The target is a bacterial TfoX/Sxy family protein.

Target sequence: MPYNEALAEKVRRALAGTEGLTEKKMFGGVAFLVDGAMCVGVDKDDLIVRCAKEETDALLAQEGVREFDLYGGRPMKGWLLLGPEATGTAAGFTAWIDFARGQALRPQKSAGRRPKTP

Starting nanobody, numbered sequentially along the chain: QVQLVESGGGLVQAGGSLRLSCAASESISNFYAMGWFRQAPGPEREFVATIYLSDGETYYRNSVKGRFTISRDNAKNTVYLQMNNMKPEDTAVYYCAALRLGSNGWGFFDEYWGQGTQVTVSS

Co-folded model of the target and the binder:
């Protein structure tokens, strides 16, 4: 199974009504985007969220928060994997979804550009 | 539109070698990483090897370490997978993938995939 569909549906319901919400399937996962900006990804039983690069090490100290790597390679600063220990309670899940939404609403680094659709 | 074209697949006897090529329609220095995945019967593609294009660092699935080598030729916009000492369990469709990160980091990864090339290892 490339990703937990029940978890993806839970994220979809939690983000329902968010203006500019889109979904993008990717090999091995699904990503939820707000105005083209990464909000939450789902990979297997984990959530993928962004954070400020300088906050990465501090957030990794939280229970259930792990380094995100891509294609089995090097860890990426500014990205977090959230396992069931972080998201398995309603409070934890809601807090991380709120965190992720806040990250997606931060000002864009690249003025006036939007990701192109396939 | 980015295109990735695999070649070099085919039938090989156990213990033999094949080299796969993945030619990109643009400079591979434009990508963050390129890699190879494979799919045997079933829904999941599994990671095989990755190369990071800024510094050439490589990573491999444990079961292929020491047998497979990923490499690149920037002048030809091509990434290779040299597969040595092949085993029947290496039989799969092999896919080339490329990743581009957005310049501002706000888009998720732009993923590009080739069409796949069949590799069959006979006993």
């Amino acid at each position: 199974m490339p990703y937990n569909e029940a978890l993806a549906e839970k994220v979809r319901r939690a983000l329902a009504g968010t203006e500019g919400l889109t979904e993008k399937k990717m090999f091995g996962g699904v990503a939820f985007l707000v105005d083209g900006a990464m909000c939450v990804g789902v990979d297997k039983d984990d959530l993928i969220v962004r954070c400020a690069k300088e906050e990465t090490d501090a957030l990794l100290a939280q229970e259930g928060v792990r380094e995100f790597d891509l294609y089995g390679g090097r860890p990426m600063k500014g990205w977090l994997l959230l396992g069931p220990e972080a998201t398995g309670t309603a409070a934890g899940f809601t807090a991380w979804i709120d965190f992720a939404r806040g990250q997606a609403l931060r000002p864009q680094k690249s003025a006036g550009r939007r990701p192109k659709t396939p | 539109q980015v295109q990735l074209v695999e070649s070099g697949g085919g039938l090989v006897q156990a213990g033999g070698s094949l080299r796969l090529s993945c030619a990109a329609s643009e400079s591979i220095s434009n990508f963050y990483a390129m890699g190879w995945f494979r799919q045997a019967p079933g829904p999941e593609r599994e990671f095989v090897a990755t190369i990071y294009l800024s510094d050439g660092e490589t990573y491999y699935r444990n079961s292929v370490k020491g047998r497979f080598t990923i490499s690149r030729d920037n002048a030809k916009n091509t990434v290779y997978l040299q597969m040595n000492n092949m085993k029947p369990e290496d039989t799969a469709v092999y896919y080339c993938a490329a990743l581009r990160l957005g310049s501002n980091g706000w888009g998720f990864f732009d993923e590009y995939w080739g069409q796949g090339t069949q590799v069959t290892v006979s006993s």

All structures and binding effects described here are computed, not measured.

## Round 1

What do two large aromatics in the nanobody's CDR2, Y52W/E57F, do? They make a poorer predicted binder than the starting design, which remains the reference. Neither version docks convincingly, so there are no reliable contacts to explain the difference.

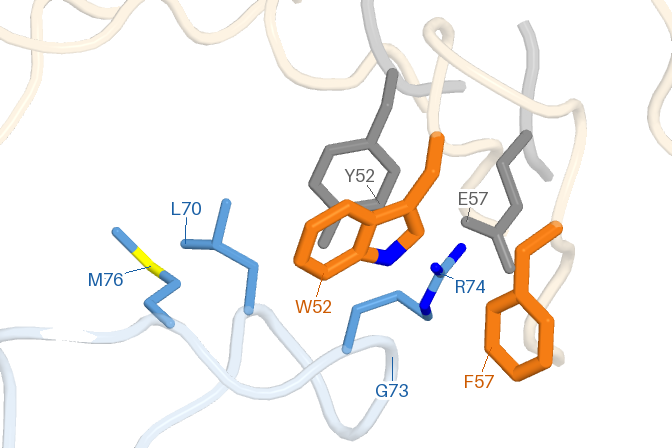
Y52W/E57F near target L70, G73, R74 and M76, with old side chains gray, new ones orange and target residues blue. Dashes in these pictures mark polar contacts in a single prediction; the discussion ignores those that don't recur across predictions.

## Round 2

How about Y59F in CDR2 with W106R in CDR3? Predicted binding is about the same, and the reference stands. The variant does find a pose, with F59 against target G73 and R74 and the new arginine against target Q108, but this brings no clear advantage.

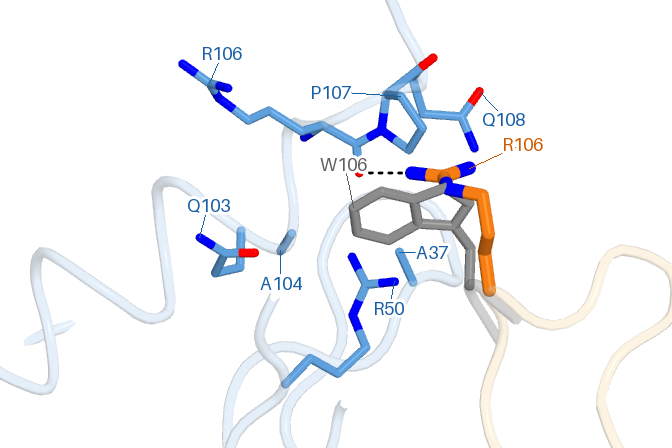
W106R with target A37, R50 and Q108.

## Round 3

What comes of shortening side chains in CDR2 and CDR3 with Y52L/E111D? The result is a poorer predicted binder and is dropped. One swap removes an aromatic ring and the other shortens an acid, but without a dependable pose the cause is unclear.

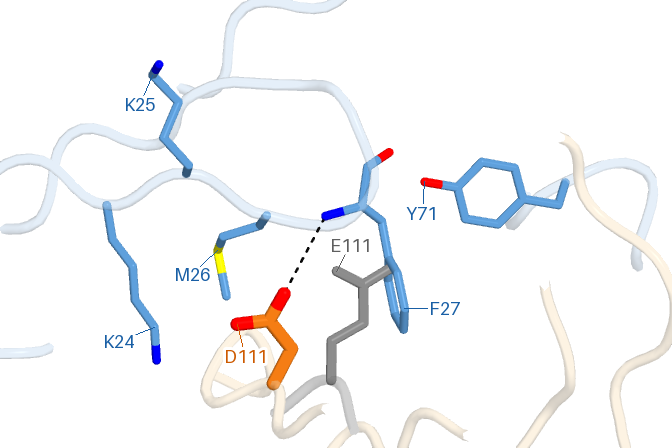
E111D beside target K24, M26, F27 and Y71.

## Round 4

How does D55G/E57V/N104S/G105A fare? It is a poorer predicted binder than the start. It removes two negative charges from CDR2 and makes small changes in CDR3, and its position on the target remains uncertain.

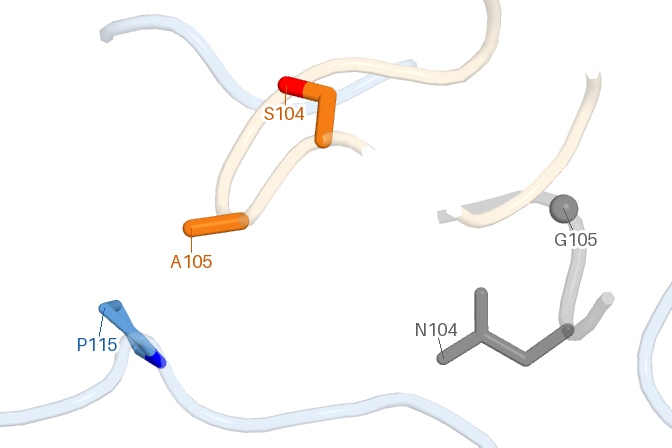
N104S/G105A near target P115, with the old binder laid onto the new pose.

## Round 5

What happens when CDR2 and CDR3 become more hydrophobic through T50L/Y52W/G107L/E111M? Again the predicted binder is poorer, and the start stays the reference. The added greasy surface produces no well-defined interface.

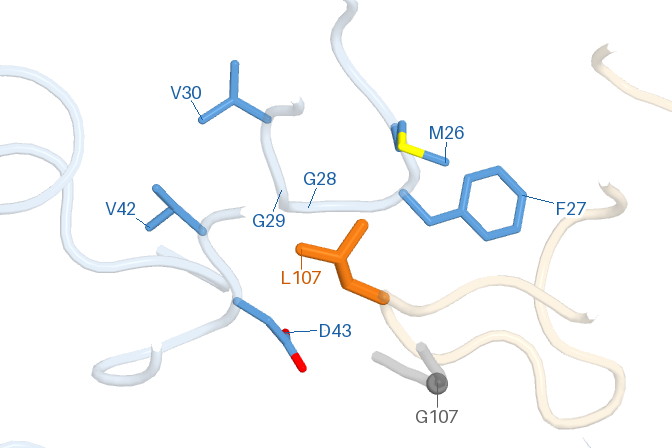
G107L near target M26, F27 and V42, with the old binder laid onto the new pose.

## Round 6

What about G102S/F108W, both in CDR3? This is a better predicted binder and becomes the reference.

Where the start had no settled pose, W108 now nestles among target M26, M38, F68, L70 and W79. That hydrophobic, partly aromatic pocket suits a broad indole ring. S102 makes no lasting contact, so the tryptophan is the likelier contributor, though replacing a glycine could also steady the loop.

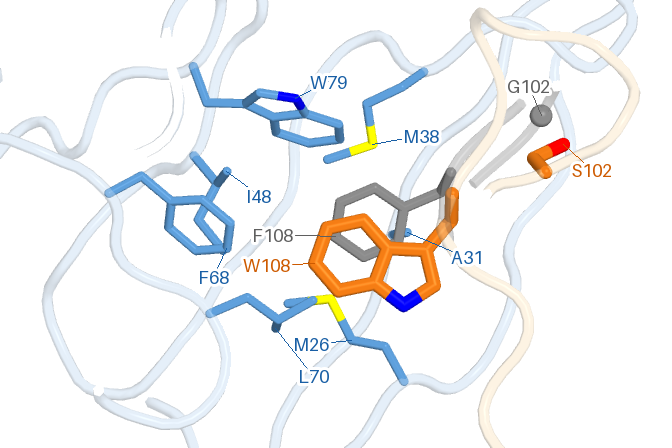
F108W/G102S with target M26, M38, F68, L70 and W79.

## Round 7

Building on that, what does L101V/W106R in CDR3 do? It gives a better predicted binder, and both swaps carry forward.

Binder position 101 has no stable contact either way. At binder position 106, tryptophan rested on target A37, R50, P107 and Q108. Arginine keeps A37, Q108 and the main-chain hydrogen bonds to target M38 and R50, and adds bonds to the backbone of target A104 and R106. A long hydrogen-bond donor plausibly suits these carbonyls, although the swap brought no clear gain alongside Y59F in round 2. Elsewhere, binder E111 gains target M26, while binder T50 and W113 lose contacts with target Y71.

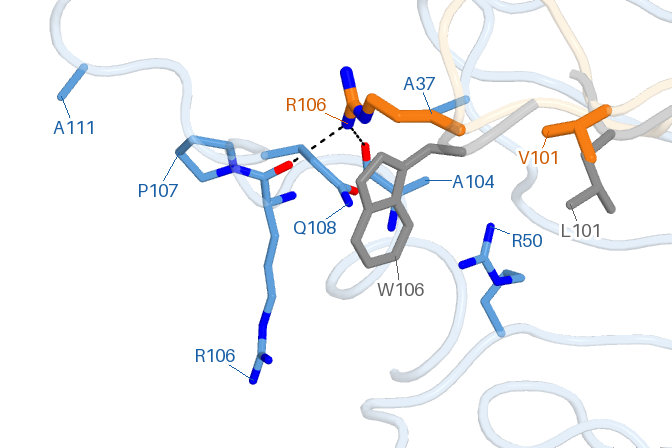
W106R/L101V with target A37, R50, A104, R106 and Q108.

## Round 8

What follows from G107P/W108F in CDR3? A far poorer predicted binder, which is discarded. G107 only grazed target L33, G36, A37, M38 and W79, while W108 occupied the pocket; now no reliable pose remains. Proline may distort the loop and phenylalanine may underfill the pocket, but the two effects cannot be separated.

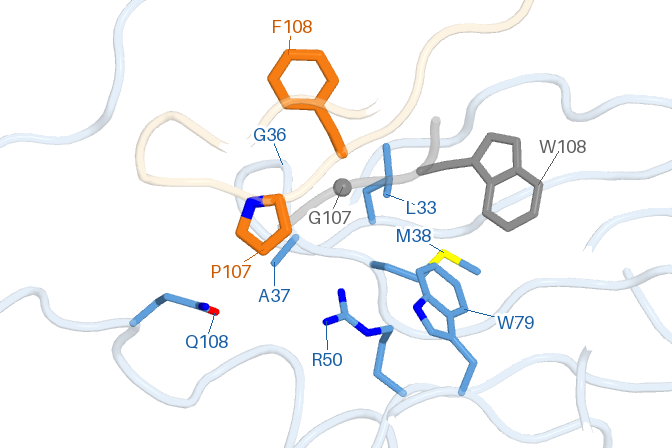
W108F/G107P near target L33, M38 and W79, with the variant laid onto the earlier pose.

## Round 9

How does A33V/Y59F/L99A/S103A, spanning all three CDRs, compare? It is a far better predicted binder and takes over as the reference.

In CDR1, V33 reaches target L70 and Y71, where alanine had no steady contact. In CDR3, A99 keeps target Y71 but gives up leucine's contact with L70. F59 lies on target G73 and R74 as tyrosine did, and binder position 103 still has no stable partner. Binder T50 packs on target Y71 and regains its hydrogen bond to that backbone, and binder A97 gains target F27. Shifting bulk from position 99 to 33 may seat the binder better around Y71, though no swap is isolated.

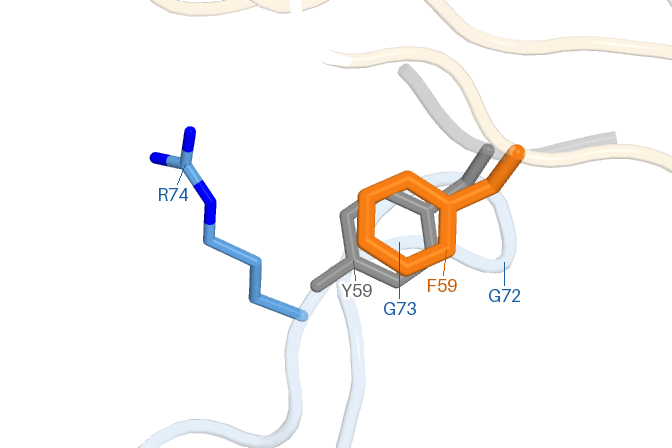
Y59F against target G72, G73 and R74.

## Round 10

What do the hydrophobic CDR3 swaps A97M/R106L bring? The predicted binder is far poorer, so the reference holds.

M97 keeps target Y71 but loses alanine's contact with F27. L106 retains target A37 and the main-chain bond to M38, but lacks the hydrogen bond that arginine makes to the target D35 backbone in the reference. Binder A98 also loses its bond to target Y71, and binder V33 leaves target L70. Methionine may be too large for its place.

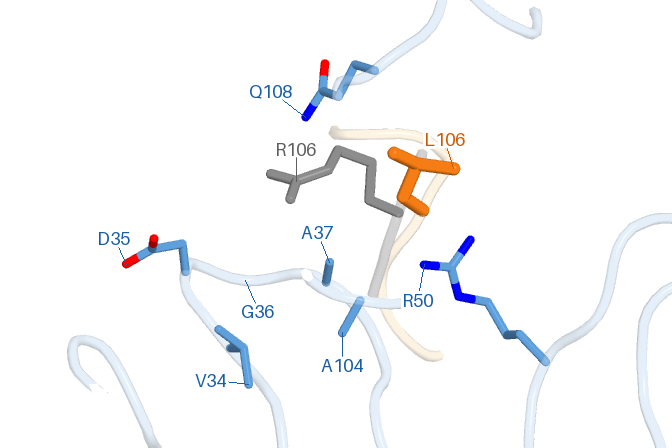
R106L with target D35, A37, R50 and Q108.

## Round 11

And F59Y/A99P, in CDR2 and CDR3? This too is a far poorer predicted binder than the reference.

Y59 covers target G73 and R74 just as phenylalanine did, and P99 adds target L70 to Y71. However, binder A97 loses target F27, and the framework's E44 loses its salt bridge to target K44. Proline's rigid ring may shift the loop, though the restored hydroxyl cannot be ruled out.

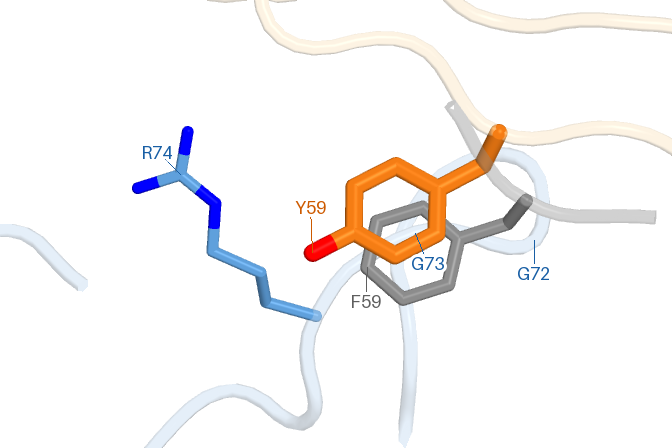
F59Y beside target G72, G73 and R74.

## Round 12

Where do two amides, V33Q in CDR1 and R106N in CDR3, lead? To a far poorer predicted binder, which is set aside.

The pose moves. Q33 meets target F27 instead of L70 and Y71, and binder T50 loses Y71 too. N106 only brushes target M38, R50 and Q108, without arginine's bonds to D35 and M38. Glutamine is probably too long and polar for valine's place, and asparagine too short for arginine's.

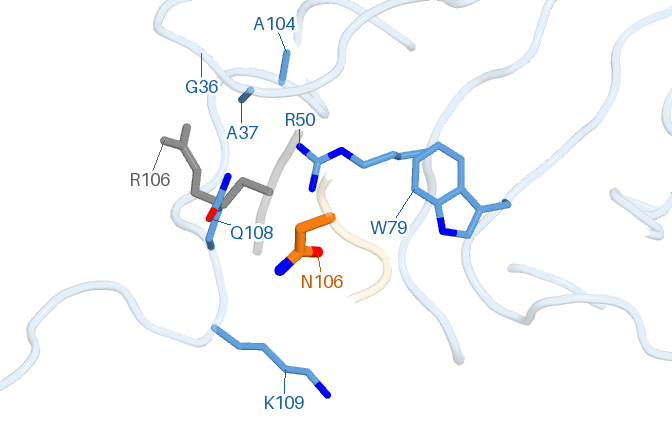
R106N near target A37, R50 and Q108.

## Round 13

What if three starting residues return and CDR3 gains a proline, in V33A/A99L/A103P/R106W? The variant is a far poorer predicted binder and is not kept.

A33 lets go of target L70 and Y71, L99 touches both, and P103 has no steady partner. W106 lies on target A37, R50 and Q108 without arginine's hydrogen bonds. Binder Y52 gains a bond to the target L70 backbone, but the binder's E44 salt bridge and A97's contact with target F27 disappear. Those losses also accompanied P99, suggesting that position 99 suits a small side chain.

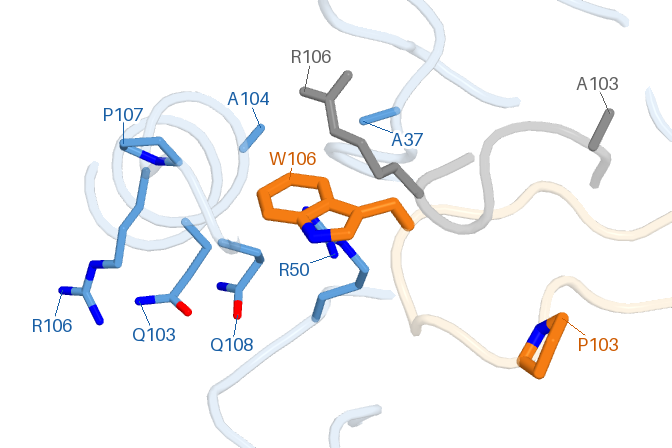
R106W/A103P with target A37, R50, P107 and Q108.

## Round 14

How do V33D/M34L/D55H/D110R, spread over the three CDRs, turn out? They yield a far poorer predicted binder, leaving the reference unchanged.

No credible pose survives. Binder D55 and D110 formed salt bridges with target R74 and K24, and both acids are gone, with R110 potentially repelling the lysine. D33 introduces charge where valine met target L70 and Y71. Binder M34 only skimmed Y71, so its swap may matter least.

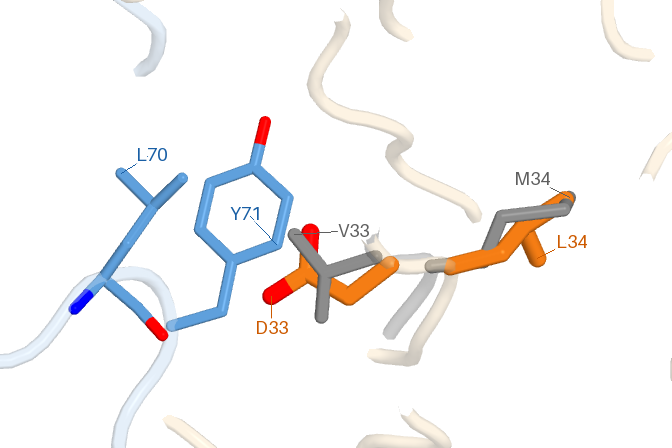
V33D/M34L near target L70 and Y71, with the variant laid onto the earlier pose.

## Round 15

What is the effect of Y52Q in CDR2 with A97R/G107F/F109R in CDR3? A far poorer predicted binder results, and the reference stays.

The docking again becomes uncertain. Binder Y52 lay along target G73 and R74, bonding to the R74 backbone. Binder A97 sat against target F27 and Y71, and binder F109 against target L70, M76 and W79. Arginine probably suits neither hydrophobic site, and a ring replacing G107 may crowd the loop.

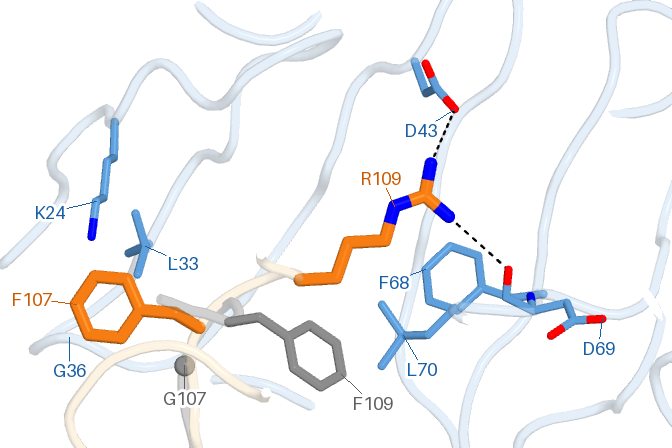
F109R/G107F near target K24, L33, F68 and L70.

## Round 16

What about V33N in CDR1 with A97M/R106E/G107M in CDR3? This is a far poorer predicted binder and is not carried forward.

The nanobody shifts, and E106 trades target D35, A37 and M38 for R50 and a salt bridge with K53. M107 takes over the main-chain bond to target M38. N33 and M97 lose target Y71 and only graze L70, while the framework's F37 and F47 lose target F27 and Y71, respectively. The new polar contacts apparently cannot replace that aromatic packing.

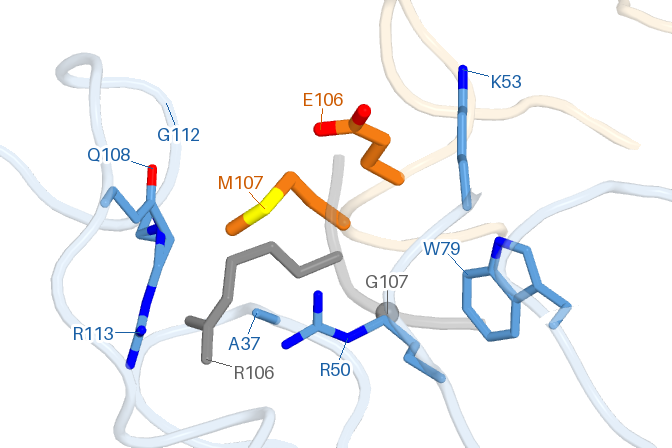
R106E/G107M near target R50, K53 and R113, with the old binder laid onto the new pose.

## Round 17

What does phenylalanine do in both CDR1 and CDR3, with V33F/W108F? It makes a far poorer predicted binder than the reference.

F108 keeps target M26, M38, F68 and W79 but misses A31, I48 and L70, which tryptophan reached. F33 keeps target L70 and exchanges Y71 for F27, while binder T50 loses Y71 and binder F37 loses F27. The same ring appears too small at one position and too large at the other.

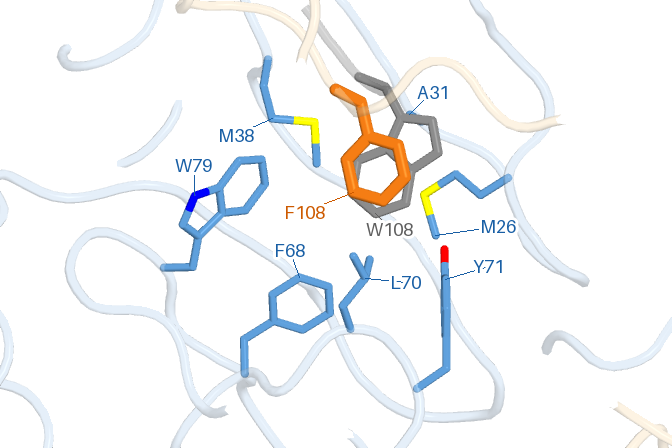
W108F among target M26, A31, M38, F68, L70 and W79.

## What the predictions favor

The best design comes from round 9 and carries A33V/Y59F/L99A/L101V/G102S/S103A/W106R/F108W. It is a far better predicted binder than the start, with a confidently modelled interface.

Final sequence: QVQLVESGGGLVQAGGSLRLSCAASESISNFYVMGWFRQAPGPEREFVATIYLSDGETFYRNSVKGRFTISRDNAKNTVYLQMNNMKPEDTAVYYCAAARVSANGRGWFDEYWGQGTQVTVSS

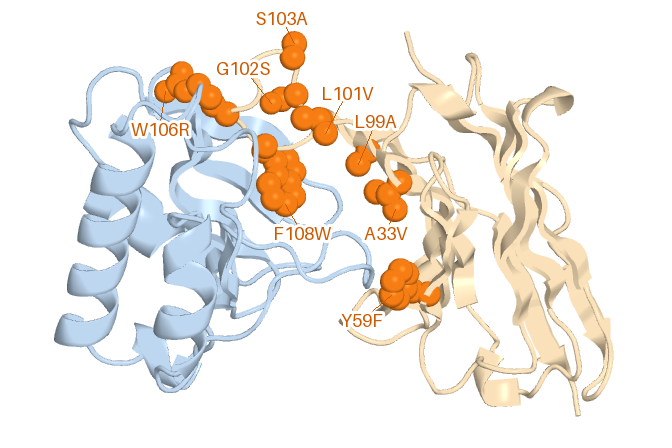
The final complex, with the target pale blue, the binder pale orange and side chains that differ from the start as orange spheres.

The predictions favor a hydrophobic anchor in CDR3: W108 in the pocket lined by target M26, A31, M38, I48, F68, L70 and W79, with F109 alongside. Around target F27, L70 and Y71, they favor compact side chains at binder V33, A97 and A99, supported by binder F37, F47, T50, E111 and W113.

Polar partners complete the modelled interface. Binder R106 bonds to the backbone of target D35 and M38, while binder Y52 and F59 cover target G73 and R74. Binder acids meet target bases: D55 and E57 with R74, D110 with K24, and E44 with K44.

Since swaps always came in groups, these preferences are inferences. The predictions argue against polar or bulky residues at binder position 33, enlarging A97, A99 or G107, shrinking W108, placing charge on the hydrophobic patch, and removing the salt-bridging acids.